# A minibinder against pyridoxamine 5'-phosphate oxidase

The starting design was a 66-residue helical minibinder that laid its first two helices against pyridoxamine 5'-phosphate oxidase from Nocardioides.

Target sequence: MTNERWYANHFRELSPDECLELLGSCPVGRIAYSVEGGPVVLPVNHVLDGGDILFRTSPHTELGRTMISGHVAFQVDQFDETDLTGWSVLVRGSAEYDDSDVSIPEDRPAPWADGTRNLVVRIRPRLVTGRRLLPG

Starting binder sequence: SDRLSRAEKYELFRLIMASPQLGDEDNLEVADALAGRAVDAMRNGDGEEARRLIRQLRDHIEENPR

Structure prediction before any mutation:
């Protein structure tokens, strides 16, 4: 049986629904993925679509040129050092390119010089966990 | 009674958010207790105690990876 009194007034685990709500409230997250040579972490501007995480990336970056498939992680956090409050959400799941017409807004007013547009990456969460540091 | 620096506050935040990676429930409970005490010390303005607890938390996590 967990002893909730030791830390129940300070911080707690977040439910998956709370995690998704927080993910949707923050416009920047970090995708972690594997390439030959080791892991890469890249900050992105993301949105949610039915519980999936979407972001656009340039076809001219390593991420855009790499055919992401398989396991990725996605992380968002916020910390208010004045109030000593904050939270962190970690998503583990799979990513793929989504070439369908999606509701995510275009992030550039014009295509690149070669005529291409930014790609959409869809992350399907498999495991969503998080913690919140509660106000005093 | 010293105040913690920005870096020290972020270290405590990081340690709290990273503690679930320990995997072992007993080790996690020890980490959470140290973290809770550090938060209390920080909010009460006891920077010396908060730093001591943060060091203990960091050492505990490093001695019990997983």
């Amino acid at each position: 049986m967990t002893n909730e009194r030791w830390y129940a007034n300070h911080f707690r685990e977040l439910s998956p629904d709370e995690c998704l709500e927080l993910l949707g409230s923050c416009p920047v997250g970090r995708i972690a993925y594997s390439v030959e040579g080791g892991p890469v972490v890249l900050p992105v501007n993301h949105v949610l679509d039915g519980g999936d995480i979407l972001f656009r990336t340039s076809p001219h970056t390593e991420l855009g040129r790499t055919m992401i498939s398989g396991h990725v992680a996605f992380q968002v956090d916020q910390f208010d050092e004045t109030d000593l409050t904050g939270w962190s959400v970690l998503v583990r799941g799979s990513a793929e390119y989504d070439d369908s017409d999606v509701s995510i807004p275009e992030d550039r007013p014009a295509p690149w010089a070669d005529g291409t547009r930014n790609l959409v990456v869809r992350i399907r969460p498999r495991l969503v966990t998080g913690r919140r540091l509660l106000p005093g | 009674s010293d105040r913690l620096s920005r870096a020290e506050k972020y270290e405590l935040f990081r340690l709290i958010m990273a503690s679930p990676q320990l995997g072992d429930e007993d080790n996690l409970e020890v980490a959470d207790a140290l973290a809770g005490r550090a938060v209390d010390a920080m909010r009460n303005g006891d920077g010396e105690e908060a730093r001591r607890l943060i060091r203990q938390l960091r050492d505990h996590i490093e001695e019990n990876p997983r």

On helix 1, F13, I16 and M17 covered strands bearing the target's F79, W87, R131 and L133, while binder R6 paired with target E81. On helix 2, D32 formed a salt bridge with target R131, D40 hydrogen-bonded to target H10, and R43 reached the target's backbone at L84 and L134.

The structures and the effect of every mutation were computed, not measured.

## I16→T + G36→R + R43→K

As a result of I16→T + G36→R + R43→K, predicted affinity toward the target fell. The variant could not be placed reliably, so its contacts were unknown. I16 had rested against target F11 and L133, a nonpolar site that threonine may suit less well, and lysine has fewer hydrogen-bond donors than arginine.

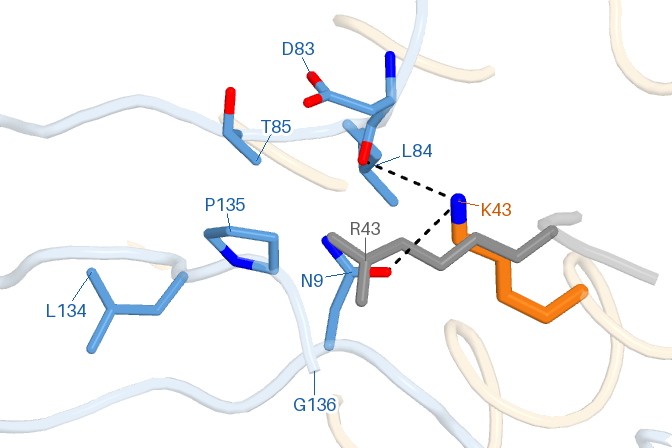
R43→K near target L84, L134 and P135, with the old side chain gray, the new one orange and target residues blue. Here and below, any dashes link polar atoms that lie close in one sampled model; a bond that most other predictions lack is treated as absent in the text.

## G36→A + M42→A + E62→L

The set G36→A + M42→A + E62→L far outperformed the starting design in predicted binding and was carried forward. G36 had only grazed target H10 and F11, whereas alanine nestled against both, plus W6 and Y7. A42 largely withdrew from target L84, and position 62 stayed off the interface. A helix-favoring methyl group filling an aromatic hollow is a plausible explanation, although it was not tested alone.

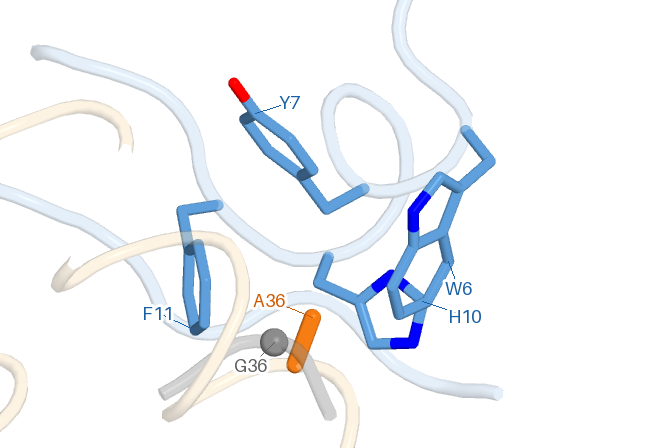
G36→A with target W6, Y7, H10 and F11.

## M17→T + D40→H

The bottom line on M17→T + D40→H was poorer predicted binding. Methionine had stretched across target W87, S88, R131 and R132, but the shorter threonine reached only S88. H40 lacked aspartate's hydrogen bond to target H10, and binder A36 parted from target H10 and F11, so either helix could have been responsible.

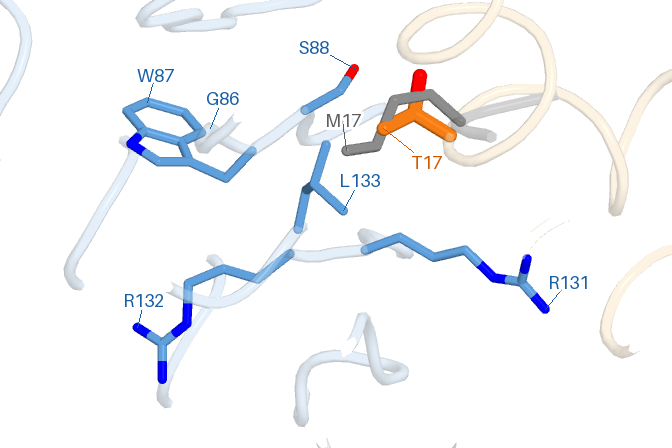
M17→T with target W87, S88, R131 and R132.

## I16→V + E29→D + V39→L

The I16→V + E29→D + V39→L substitutions reduced modelled affinity. Valine kept isoleucine's partners, D29 replaced packing against target Y7 with a hydrogen bond to it and a salt bridge to R5, and L39 traded target L133 for L84. These conservative mutations may have disturbed a close nonpolar fit.

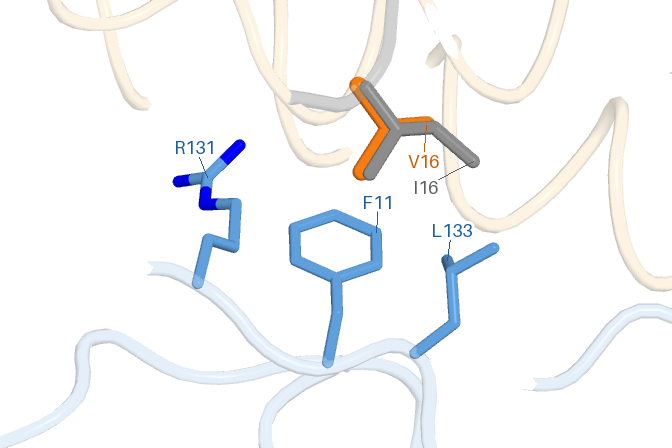
I16→V with target F11, R131 and L133.

## I16→L + D40→Q

With I16→L + D40→Q, computed affinity declined. The binder shifted, and L16 left target F11 and R131 for W6 and Y7, while Q40 lost hold of target H10. Leucine matches isoleucine in size, so its different branching may have mattered, as may the missing hydrogen bond at position 40.

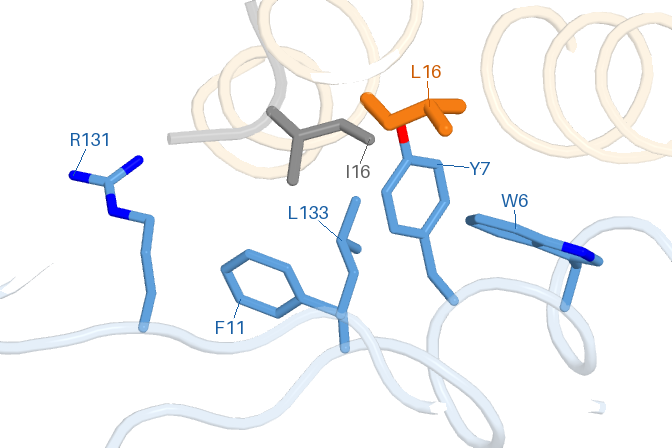
I16→L with target W6, Y7, F11, R131 and L133.

## L28→R + D46→R

The pair L28→R + D46→R was predicted to underperform the best design so far. L28 had merely brushed target R131, and neither arginine found a lasting partner. Binder A33 lost touch with target Y7, but the contacts offered no clear explanation.

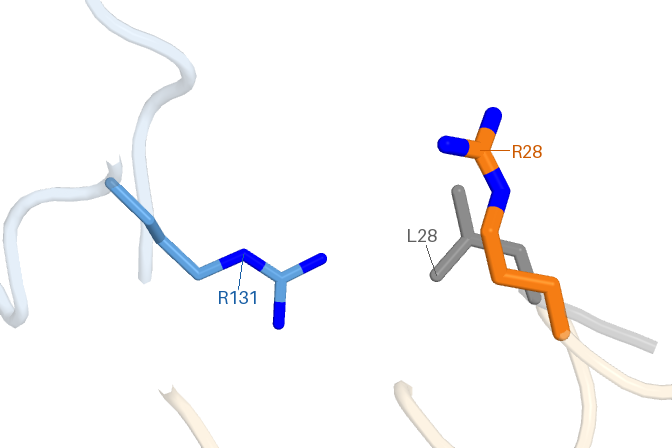
L28→R with target R131.

## D32→T + A36→E + R37→Q

For D32→T + A36→E + R37→Q, the verdict was poorer modelled binding. T32 gave up the salt bridge to target R131, and Q37 no longer lay against target W6. E36 gained a hydrogen bond to the backbone of target H10 but put a charge among aromatic rings, where shedding water is probably costly.

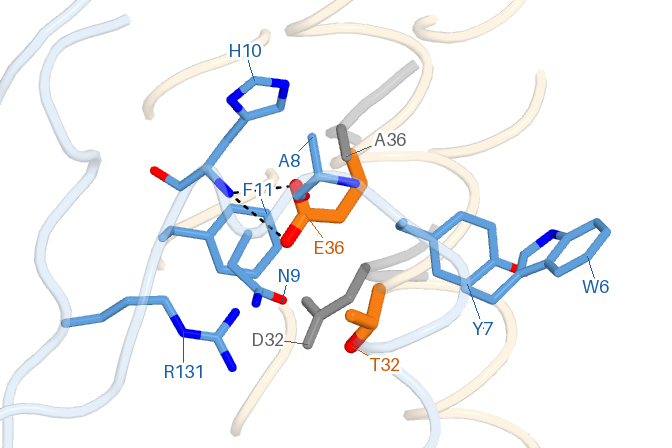
A36→E and D32→T with target Y7, H10, F11 and R131.

## I16→L + R43→Y

The I16→L + R43→Y substitutions sharply reduced predicted affinity. The binder shifted again, with L16 finding the same new partners as before, which implicated leucine in the movement. Y43 bonded to the target's backbone at D83 instead of L84 and L134; a lone hydroxyl presumably could not replace arginine's spread of donors.

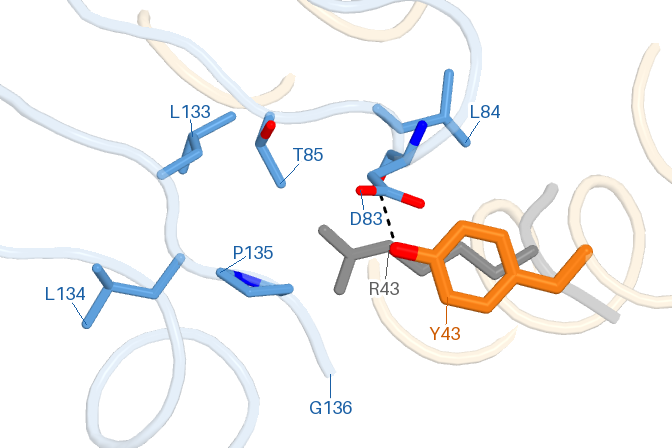
R43→Y with target D83, L84, L134 and P135.

## L28→N + A35→W

As a result of L28→N + A35→W, much predicted affinity was lost. N28 had no stable partner, and W35 touched target F11 just as alanine had. Elsewhere, binder D32 lost its salt bridge to target R131 and binder F13 left target W87, suggesting that the bulky indole wedged the surfaces apart.

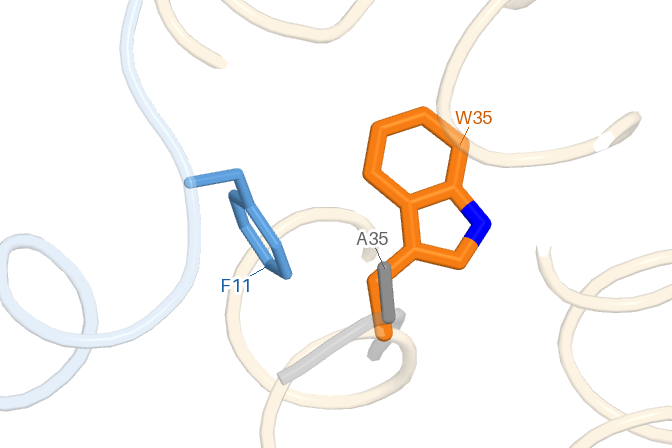
A35→W with target F11.

## Y10→W + E29→D

The pair Y10→W + E29→D roughly matched the best design so far in computed binding and was not kept. Tryptophan retained tyrosine's packing against target F79 and E81 and added a hydrogen bond to E81. D29 made polar links to target R5 and Y7. Such bonds compete with water, which may be why they brought no clear gain.

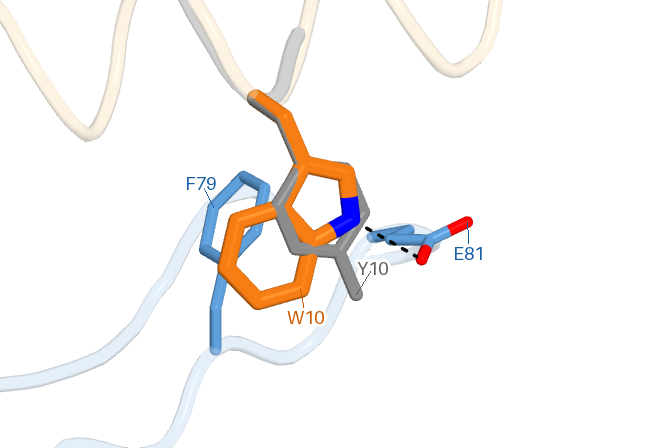
Y10→W with target F79 and E81.

## K9→R + Y10→R + M17→I

The net result of K9→R + Y10→R + M17→I was poorer predicted binding. R9 bonded to the target's backbone at E81 and T82, and R10 paired with target E81, but both positions left F79. Like threonine earlier, I17 reached only target S88, hinting that β-branched residues lack the necessary reach.

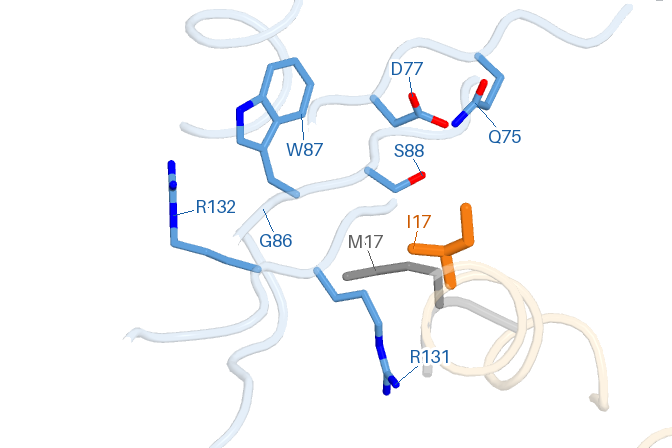
M17→I with target W87, S88, R131 and R132.

## K9→Y + M17→Y + A33→Y

The K9→Y + M17→Y + A33→Y substitutions greatly reduced expected affinity. No dependable arrangement of the complex emerged, leaving the cause uncertain. Rigid rings may have fitted poorly where flexible K9 had lain along target F79, E81 and L84, or M17 across target W87 and S88.

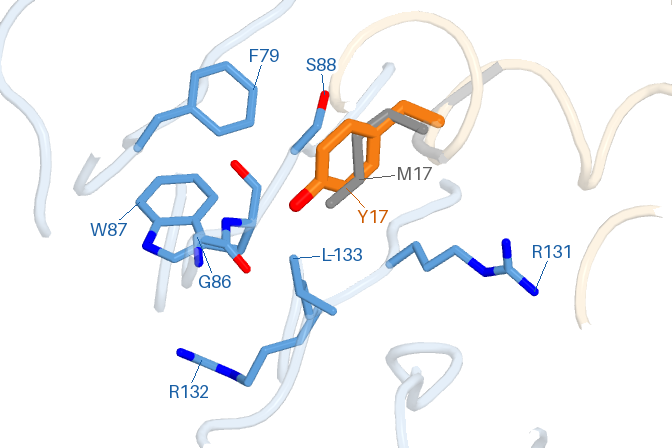
M17→Y with target W87, S88, R131 and R132.

## R6→Y + A36→P

With R6→Y + A36→P, modelled affinity dropped steeply. Y6 touched target F79 but could not keep the salt bridge to E81, and P36 lost alanine's contacts with target W6 and Y7. Proline also lacks a backbone amide hydrogen and may have distorted helix 2.

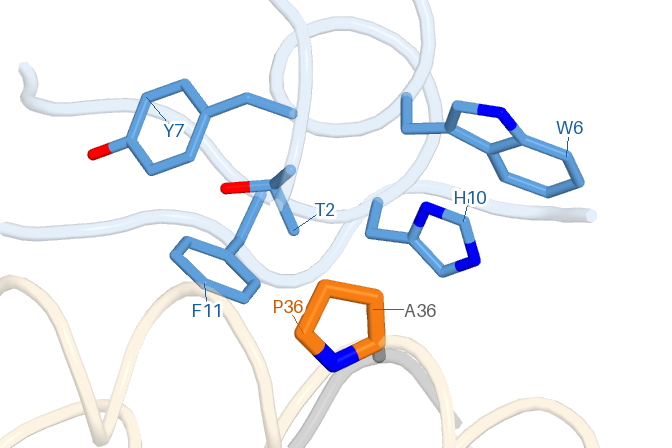
A36→P with target W6, Y7, H10 and F11.

## I16→F + E29→I + R43→I

The set I16→F + E29→I + R43→I fell far short of the best design so far in predicted binding. Its placement was too uncertain for contacts to be read. Phenylalanine may have crowded the site at target F11 and L133, and an isoleucine side chain cannot make R43's hydrogen bonds.

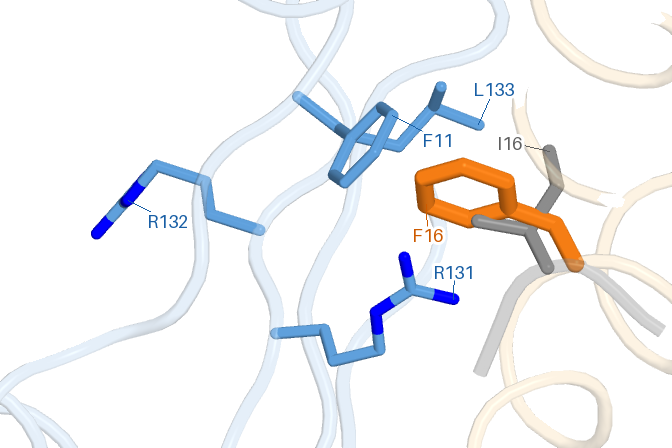
I16→F with target F11, R131 and L133.

## Y10→H + I16→M + R37→F

The bottom line on Y10→H + I16→M + R37→F was much poorer computed binding. Each new residue kept its predecessor's partners, and the histidine added a hydrogen bond to target E81. Binder A36 slipped off target F11 and binder R43 off target P135, but these changes hardly explained so large a decline.

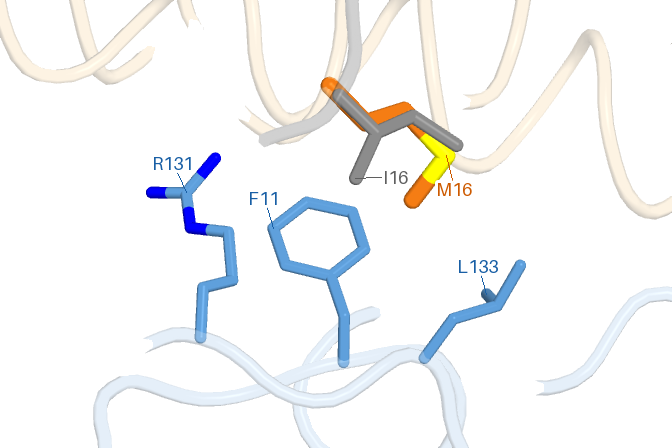
I16→M with target F11, R131 and L133.

## P20→Y + A36→I

The P20→Y + A36→I substitutions lowered predicted affinity. Y20 gained a hydrogen bond to target E13, but I36 missed target W6 and Y7, and binder I16 lost its backbone hydrogen bond to target R131. Isoleucine was perhaps too bulky for the hollow that alanine had occupied.

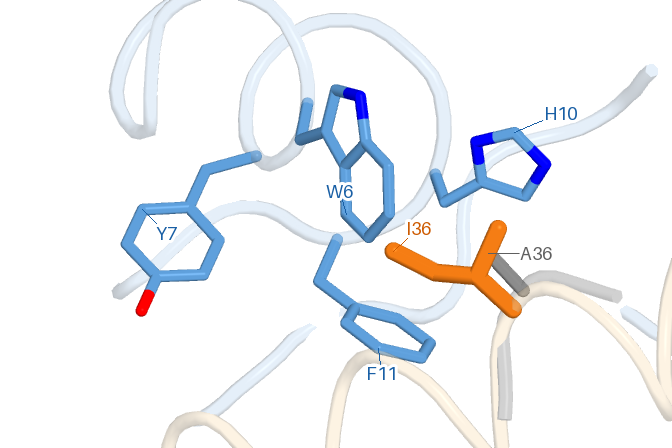
A36→I with target W6, Y7, H10 and F11.

## Y10→R + A33→Y

As a result of Y10→R + A33→Y, predicted affinity rose, and this variant became the best design so far. R10 stayed against target F79 while forming a salt bridge to E81. Y33 covered target W6 as well as Y7, and binder E29 gained a salt bridge to target R5. Both mutations had appeared in lower-ranked variants that also changed K9 and M17, suggesting that those companions caused the earlier losses.

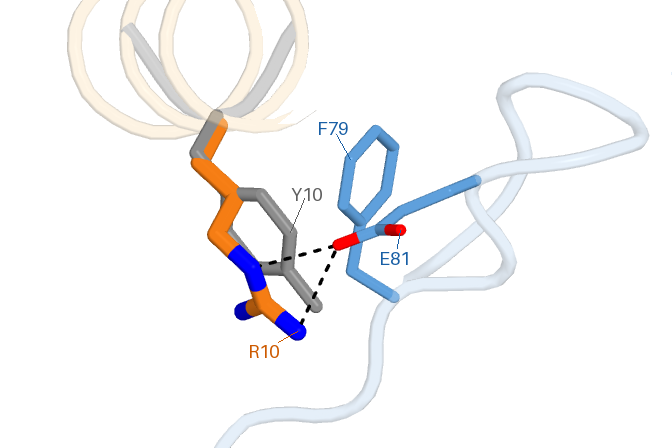
Y10→R with target F79 and E81.

## L28→R + P65→L

The pair L28→R + P65→L outperformed the best design so far in modelled binding and was kept. Neither new residue engaged the target steadily, while binder M17 left target R132 and binder A35 left target F11, so the contacts did not explain the gain. L28→R had fared worse alongside D46→R in an earlier background, and its own contribution remained unresolved.

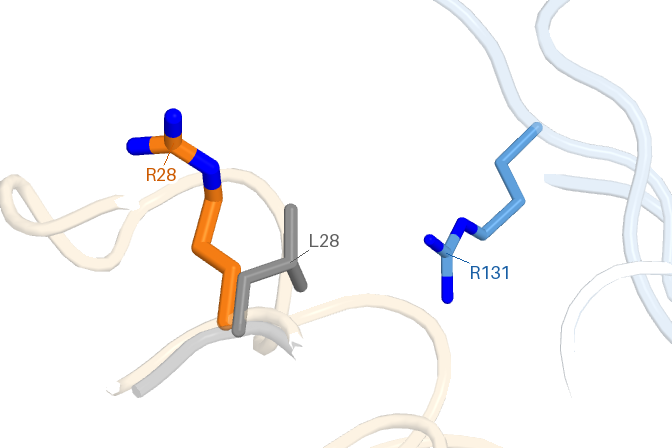
L28→R with target R131.

## The final design and what the target favors

The best design overall carried Y10→R + L28→R + A33→Y + G36→A + M42→A + E62→L + P65→L. It ranked far above the start in predicted binding, with a confidently modelled interface.

Final binder sequence: SDRLSRAEKRELFRLIMASPQLGDEDNREVADYLAARAVDAARNGDGEEARRLIRQLRDHILENLR

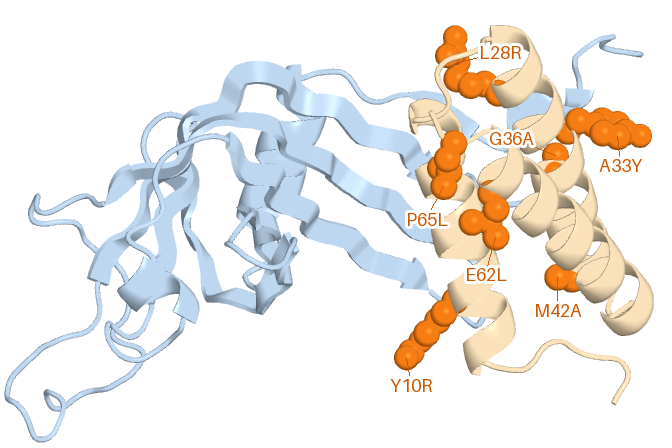
The final complex, with the target pale blue, the binder pale orange and side chains that differ from the start as orange spheres.

Because mutations came in groups, preferences at single positions are inferences. On helix 1, the predictions favor isoleucine at 16 against target F11 and L133, and a long, flexible methionine at 17 across target W87 and S88. F13, never varied, supplies aromatic packing, and basic residues at 6, 9 and 10 suit the patch around target E81, though position 10 also appears to tolerate tyrosine or tryptophan.

On helix 2, they favor alanine at 36 within the target's aromatic cluster, with Y33 and R37 against target W6 and V39 against target H10 and L133. Acidic residues at 29, 32 and 40 complement target R5, R131 and H10 respectively, and arginine at 43 donates hydrogen bonds to the target's backbone.

The predictions disfavor reshaping I16 even conservatively, β-branching at 17, bulk at 35, and large, charged or helix-breaking residues at 36. They also weigh against giving up established salt bridges and hydrogen bonds for new contacts nearby.